The target is a bacterial DUF2442 domain-containing protein.

Target sequence: MIRRIQKFEALPELQLFVRFDDGKAVVYDVLDDVRDIPSYAPLETVPGLFAQVQLDQSRTCVFWNEDIDLPSDVIYDFGREVSDSTTSIES

Starting binder sequence: QKYRYRKGFRFVKSTRLSEDLRMDFFIQPGTTIYEVVVDYKGRVYVVEIDGLGLTEEKVKRRAIRRLLRSVPPDFKKELRKYQ

Predicted structure:
Amino acid sequence: MIRRIQKFEALPELQLFVRFDDGKAVVYDVLDDVRDIPSYAPLETVPGLFAQVQLDQSRTCVFWNEDIDLPSDVIYDFGREVSDSTTSIES
Amino acid sequence: QKYRYRKGFRFVKSTRLSEDLRMDFFIQPGTTIYEVVVDYKGRVYVVEIDGLGLTEEKVKRRAIRRLLRSVPPDFKKELRKYQ
Repeated sequence: MIRRIQKFEALPELQLFVRFDDGKAVVYDVLDDVRDIPSYAPLETVPGLFAQVQLDQSRTCVFWNEDIDLPSDVIYDFGREVSDSTTSIES
Repeated sequence: QKYRYRKGFRFVKSTRLSEDLRMDFFIQPGTTIYEVVVDYKGRVYVVEIDGLGLTEEKVKRRAIRRLLRSVPPDFKKELRKYQ
């Protein structure tokens, strides 16, 4: 199923907040992918890189560079669902 | 490579990554939506990828990345070879 991202935000500790066009919002732990995919190590080891996350043209993938991306449906399926109030979860 | 379309899709190409792993690419006519059919040891997985702005090679790479989190460990190990 195609899942389009409406809004996203890099959070501390390699987490992403993502809201989809259907209204679902999740917090996704990118550290799992860093541990699982060796080429993702720069997300943890390069200061500031994680915060530079961008959304692709179709709004179905976020990316940091040509080598590091994350499909929206993975975020949708494996993220922890949250209320759409991430502005109140500021730490 | 068959000329019989999946319902609502047109065949694009097939790629065999290994003896046990094959990927067949279909596109929904008039869109950028791919349906990628992945066969590993006779187990079939289907993923949808929006290919807007992507080469076919990048569509393949995204299909692999999509599957990594959702497949059994033996298949995950095989997929890592193609990242």

All structures here are computed, and their implications for binding are estimates that no experiment has tested.

## Step 1: p.Arg65Tyr

Arg65, in the binder's first helix, forms a salt bridge with target Asp69, hydrogen-bonds to Tyr40 and the Asp67 backbone, and rests against Tyr40 and Pro71. With p.Arg65Tyr, the modeled association seems to deteriorate. The tyrosine only leans on Asp69, so a rigid ring probably suits this spot less well than a long, flexible chain.

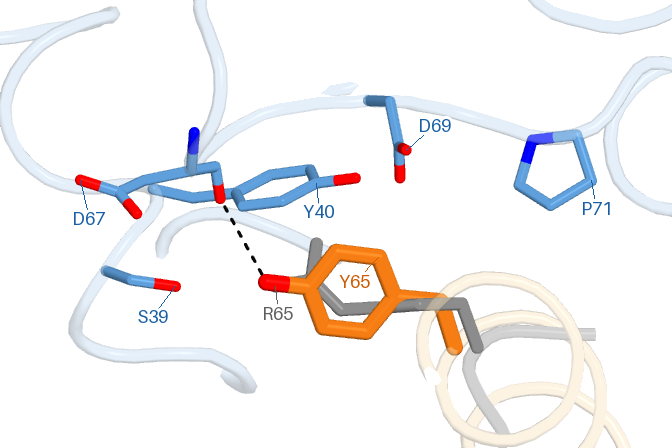
Binder p.Arg65Tyr (old side chain gray, new orange) beside target Tyr40, Asp67, Asp69 and Pro71 (blue). Dashes in these pictures mark polar contacts in a single prediction; only those that persist from model to model count as bonds in the text.

## Step 2: p.Arg62Glu

On the same helix, Arg62 pairs with target Asp56 and Asp69 and touches Cys61. Judged against the current lead, still the starting design, p.Arg62Glu confers greatly diminished predicted binding. No reliable bound arrangement emerges, plausibly because the aspartates repel glutamate.

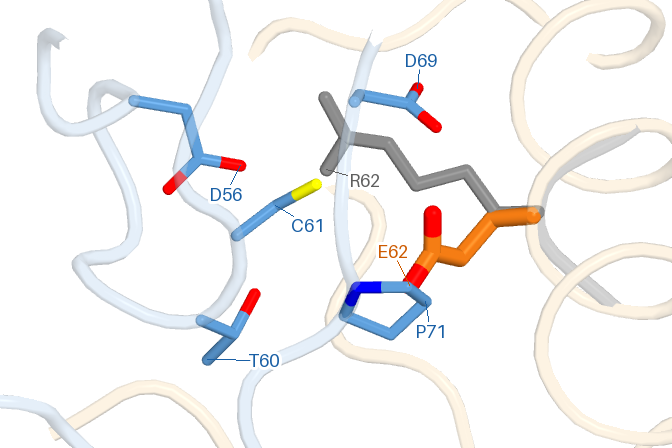
p.Arg62Glu, overlaid on the earlier pose, near target Asp56, Cys61 and Asp69.

## Step 3: p.Asp50Asn/p.Arg62Trp

Arg62 changes together with Asp50, a fourth-strand residue that pairs with target Arg4 and touches Ser58. Predicted binding after both mutations is sharply reduced. Asn50 meets target Ile2 instead, and Trp62 lies against Cys61 and Pro71. Both positions lose their salt bridges, so this step cannot apportion the damage.

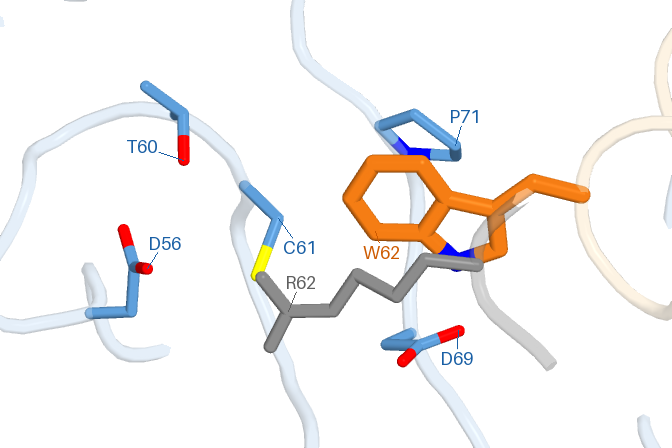
p.Arg62Trp near target Asp56, Cys61, Asp69 and Pro71.

## Step 4: p.Arg62Trp

Now Arg62, partner of target Asp56 and Asp69, is replaced alone. With p.Arg62Trp, the modeled association seems to deteriorate badly. Tryptophan touches Cys61 and hydrogen-bonds to Asp69, but these neutral contacts apparently cannot replace a positive charge between acids.

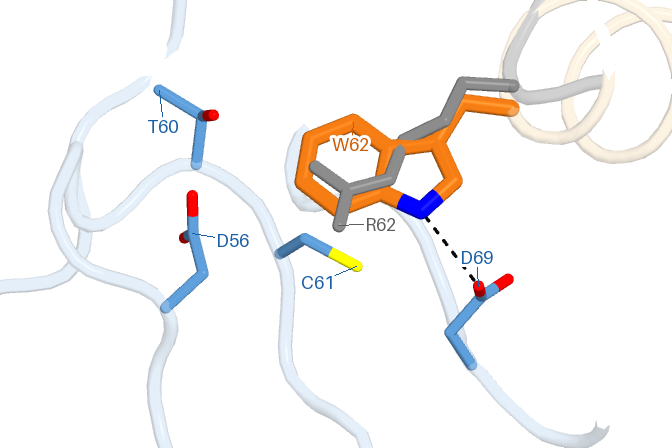
p.Arg62Trp beside target Asp56, Thr60, Cys61 and Asp69.

## Step 5: p.Arg69Tyr

The binder's Arg69, further along the first helix, pairs with target Asp33, hydrogen-bonds to Tyr28 and contacts Val74 and Phe78. Against the current lead, p.Arg69Tyr confers improved predicted binding and is carried forward. Tyrosine hydrogen-bonds to Asp33 and keeps the Val74 and Phe78 contacts. This partly hydrophobic patch probably prefers a ring to a charge.

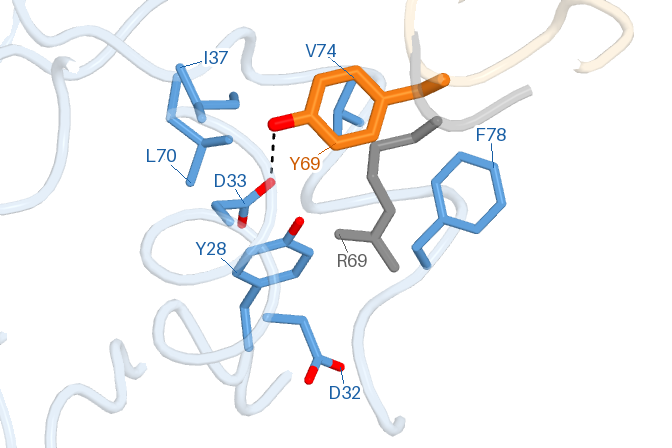
p.Arg69Tyr among target Tyr28, Asp33, Val74 and Phe78.

## Step 6: p.Glu48Val/p.Gln83Leu

Glu48, on the binder's fourth strand, touches target Ile2 and hydrogen-bonds to the Met1 backbone, while the terminal Gln83 has no lasting contact. Predicted binding after the pair is reduced. Val48 still meets Ile2, and Leu83 merely grazes target Ile37 and Ser39. The lost hydrogen bond may matter, but neither mutation is tested alone.

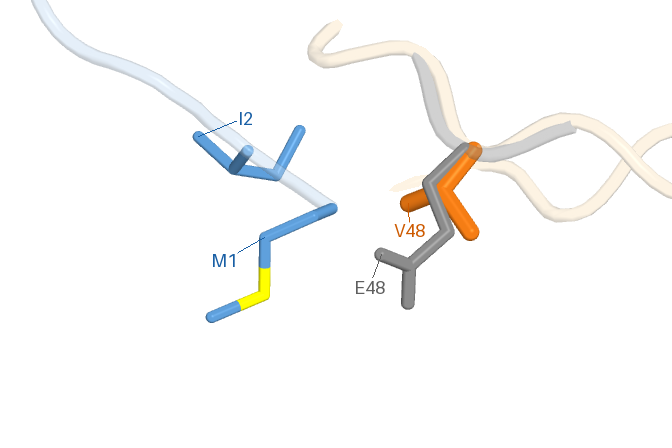
p.Glu48Val beside target Met1 and Ile2.

## Step 7: p.Leu52Ile

Leu52, in a binder loop, rests on target Gln57 and Ser58. With p.Leu52Ile, the computed association seems to weaken. Isoleucine touches the same residues, so the contacts offer no explanation, though branching close to the backbone might suit this loop poorly.

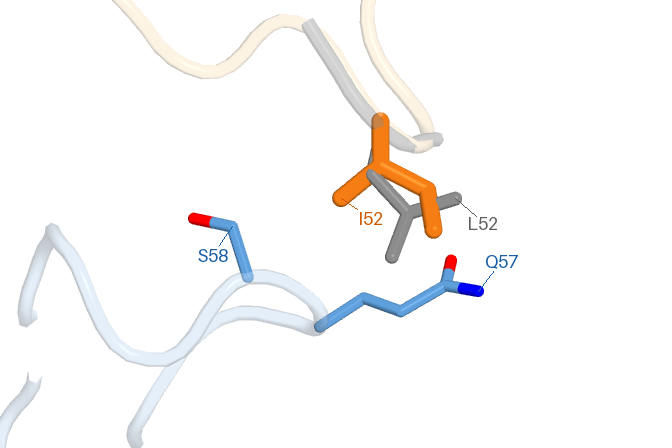
p.Leu52Ile beside target Gln57 and Ser58.

## Step 8: p.Arg80Lys

Arg80, in the binder's second helix, forms a salt bridge with target Asp36. Relative to the current lead, p.Arg80Lys is predicted to improve binding, and it is kept. Lysine preserves the charge pair and restores a hydrogen bond to the Asp36 backbone that disappeared in step 5. Its smaller tip may fit more comfortably here.

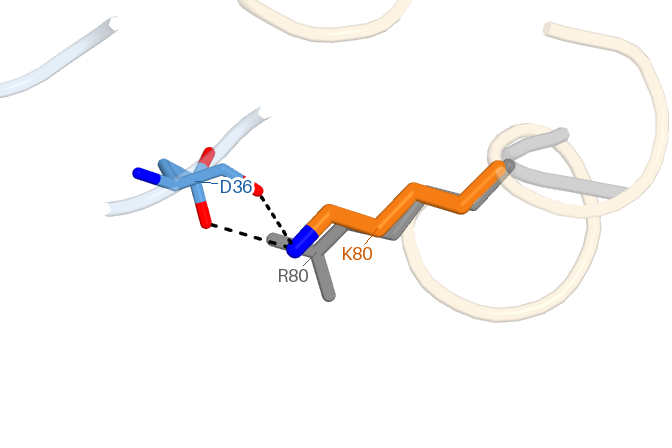
p.Arg80Lys beside target Asp36.

## Step 9: p.Ile49Phe/p.Arg65Asp

Ile49, on the binder's fourth strand, just brushes target Ile2, whereas Arg65 engages Tyr40, Asp69 and Pro71. Expected binding after both mutations is greatly reduced. Phe49 remains marginal, while Asp65 gives up the arginine's contacts and sits close to target Asp69. Repulsion is the likely cause, although a contribution from Phe49 cannot be excluded.

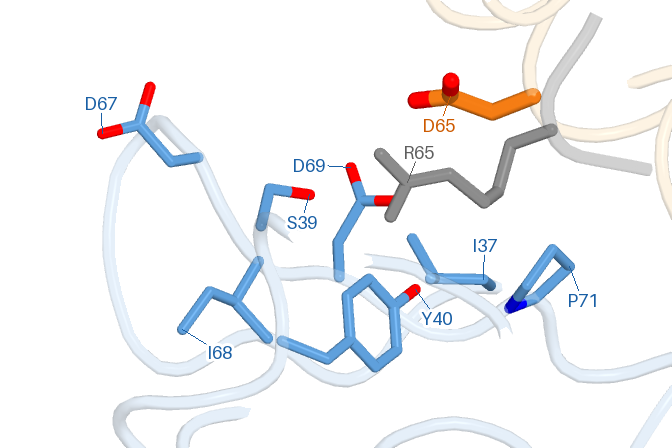
p.Arg65Asp near target Tyr40, Asp69 and Pro71.

## Step 10: p.Arg66Met

Arg66, in the binder's first helix, pairs with target Asp73 and Asp77 and contacts Pro71 and Val74. With p.Arg66Met, the modeled association seems to hold, and the lead stays as it is. Methionine simply lies against Pro71 and Asp73. Those salt bridges apparently add little, perhaps because water competes for the charges.

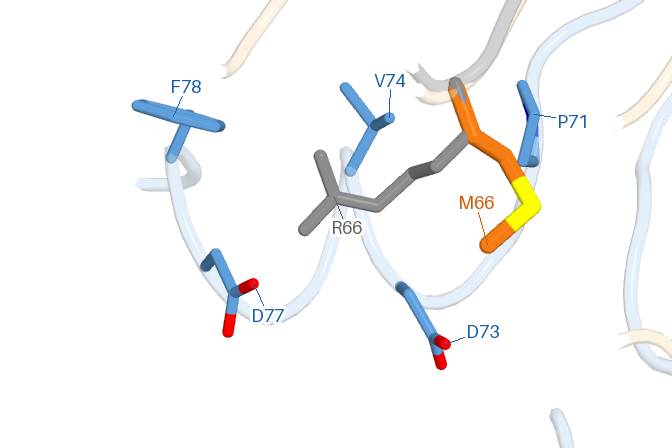
p.Arg66Met near target Pro71, Asp73, Val74 and Asp77.

## Step 11: p.Arg62Glu/p.Lys76Ile

Binder Arg62 pairs with target Asp56 and Asp69, and Lys76, in the second helix, with Asp36. Judged against the current lead, these mutations confer severely diminished predicted binding. The model finds no convincing placement for the binder. Glu62 alone did this in step 2, so we learn little about position 76.

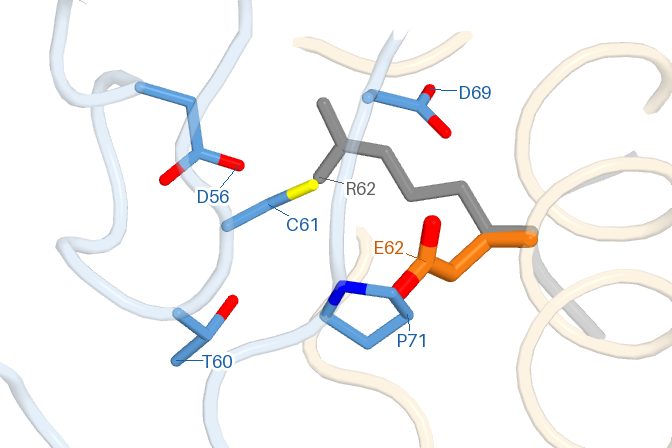
p.Arg62Glu, overlaid on the earlier pose, near target Asp56, Cys61 and Asp69.

## Step 12: p.Arg66Thr/p.Ser70Tyr

Binder Arg66 reaches target Pro71, Asp73, Val74 and Asp77, while Ser70, a helical turn away, has no persistent partner. Predicted binding after the pair is improved, and both mutations join the lead. Thr66 only skims Pro71 and Val74. Tyr70 lies against target Asp77 and Phe78, hydrogen-bonding to Asp77 and the Asp73 backbone. The ring may take over ground that the shorter threonine vacates, but this step cannot separate their contributions.

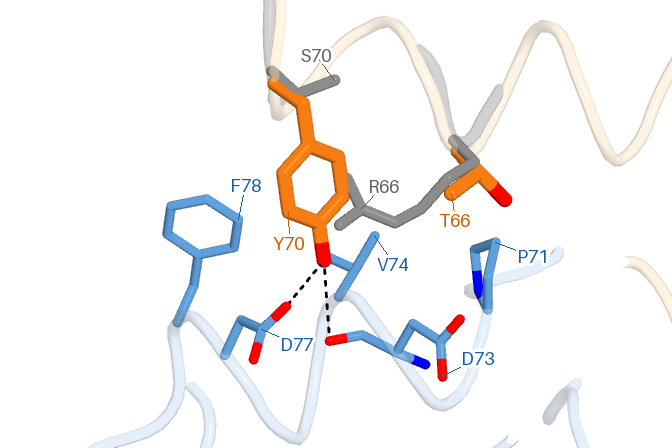
p.Arg66Thr/p.Ser70Tyr beside target Pro71, Asp73, Val74, Asp77 and Phe78.

## Step 13: p.Tyr69Phe

Binder Tyr69 hydrogen-bonds to target Asp33 and contacts Val74 and Phe78. With p.Tyr69Phe, the computed association appears steady, and the lead retains tyrosine. Phenylalanine settles against target Asp33, Ile37, Leu70 and Val74 without the hydrogen bond, suggesting that the ring matters more than its hydroxyl.

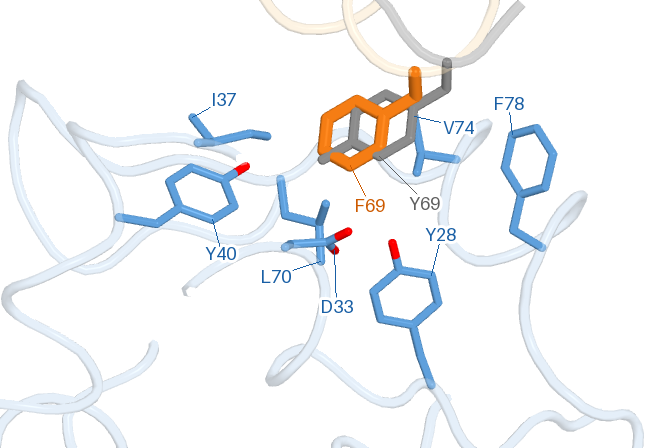
p.Tyr69Phe among target Asp33, Ile37, Leu70, Val74 and Phe78.

## Step 14: p.Leu52Met

We return to binder Leu52, against target Gln57 and Ser58. Compared with the current lead, p.Leu52Met confers essentially no change in predicted binding and is not adopted. The contacts persist. Methionine, like leucine and unlike isoleucine, is unbranched at its first side-chain carbon, which may be why it is tolerated.

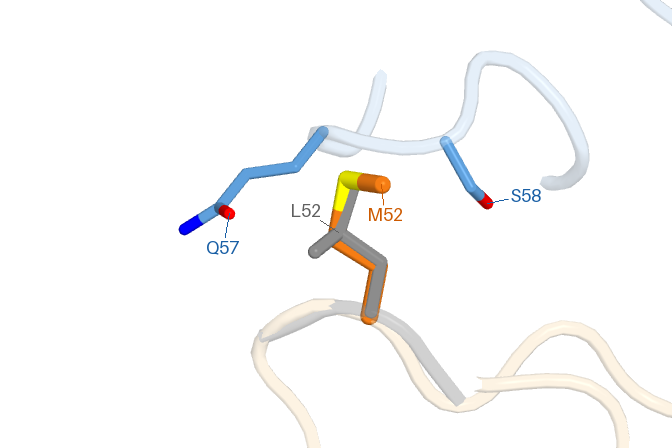
p.Leu52Met beside target Gln57 and Ser58.

## Step 15: p.Tyr70Thr

Binder Tyr70 hydrogen-bonds to target Asp77 and the Asp73 backbone and rests on Phe78. Predicted binding after p.Tyr70Thr is reduced. Threonine keeps only the Phe78 contact and is probably too short to reach the polar partners. This supports a contribution from tyrosine to the gain in step 12.

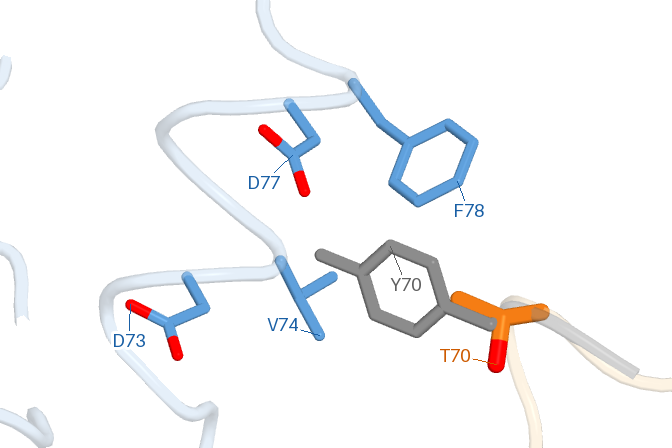
p.Tyr70Thr near target Asp73, Asp77 and Phe78.

## Step 16: p.Gln28Glu

Gln28 lies in a binder loop with no consistent target contact. With p.Gln28Glu, the modeled association seems to hold, leaving the lead unchanged. Glutamate also finds no partner, so its charge is presumably too remote to matter.

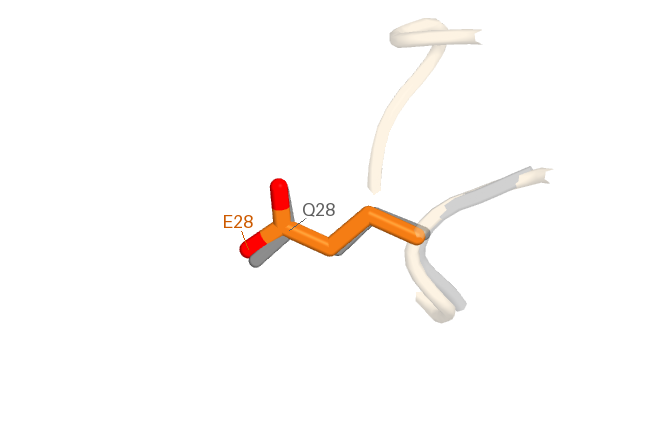
p.Gln28Glu, with no target residue near enough to draw.

## Step 17: p.Arg65Met/p.Tyr69His

Binder Arg65 engages target Tyr40, Asp69 and Pro71, and binder Tyr69 engages Asp33, Val74 and Phe78. Against the current lead, the pair confers about the same predicted binding and is not kept. Met65 retains only the Tyr40 contact. His69 hydrogen-bonds to Tyr40 and touches Asp33, Ile37 and Val74, while binder Arg61 shifts from target Glu66 to Asp67. These new contacts may offset the lost salt bridge, though neither mutation is isolated.

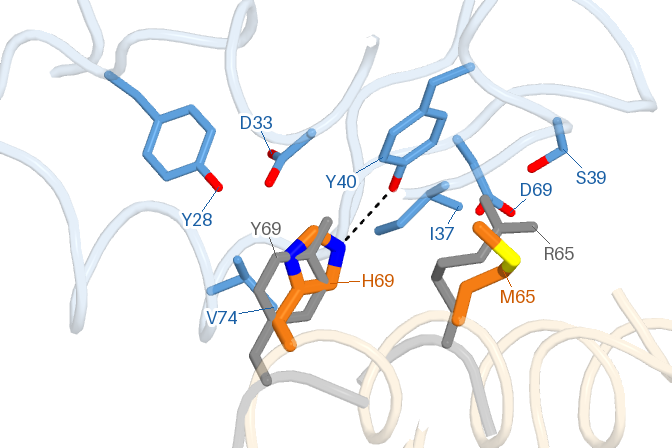
p.Arg65Met/p.Tyr69His among target Asp33, Ile37, Tyr40, Asp69 and Val74.

## The final design and the target's preferences

The best design is the lead from step 12, carrying p.Arg66Thr/p.Arg69Tyr/p.Ser70Tyr/p.Arg80Lys. It is predicted to bind far better than the starting design, with a confidently modeled interface.

Final sequence: QKYRYRKGFRFVKSTRLSEDLRMDFFIQPGTTIYEVVVDYKGRVYVVEIDGLGLTEEKVKRRAIRTLLYYVPPDFKKELKKYQ

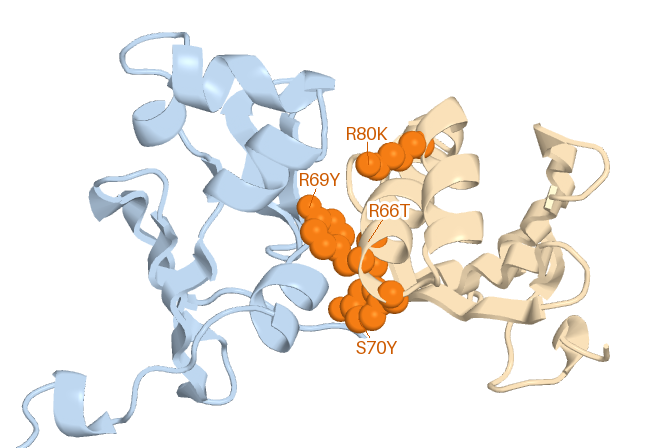
The final complex, with the target pale blue, the binder pale orange and the changed side chains as orange spheres.

The predictions favor a binder whose first helix offers positive charge to the target's acidic patch and aromatic rings to its hydrophobic one. Arginine at binder position 62, between target Asp56 and Asp69, appears essential. Position 65 does well with arginine, although methionine is tolerated alongside His69. Position 69 favors tyrosine or phenylalanine against target Val74, and position 70 favors tyrosine reaching Asp73, Asp77 and Phe78. Position 66 needs no charge.

Around this core, the models favor lysine at 80 facing target Asp36, and leucine or methionine at 52. Binder Glu48, Asp50, Lys58, Arg61 and Lys76 also make contacts, but their individual value is untested.

The predictions argue against acids at 62 and probably 65, tryptophan at 62, tyrosine at 65, isoleucine at 52, and shortening Tyr70 to threonine.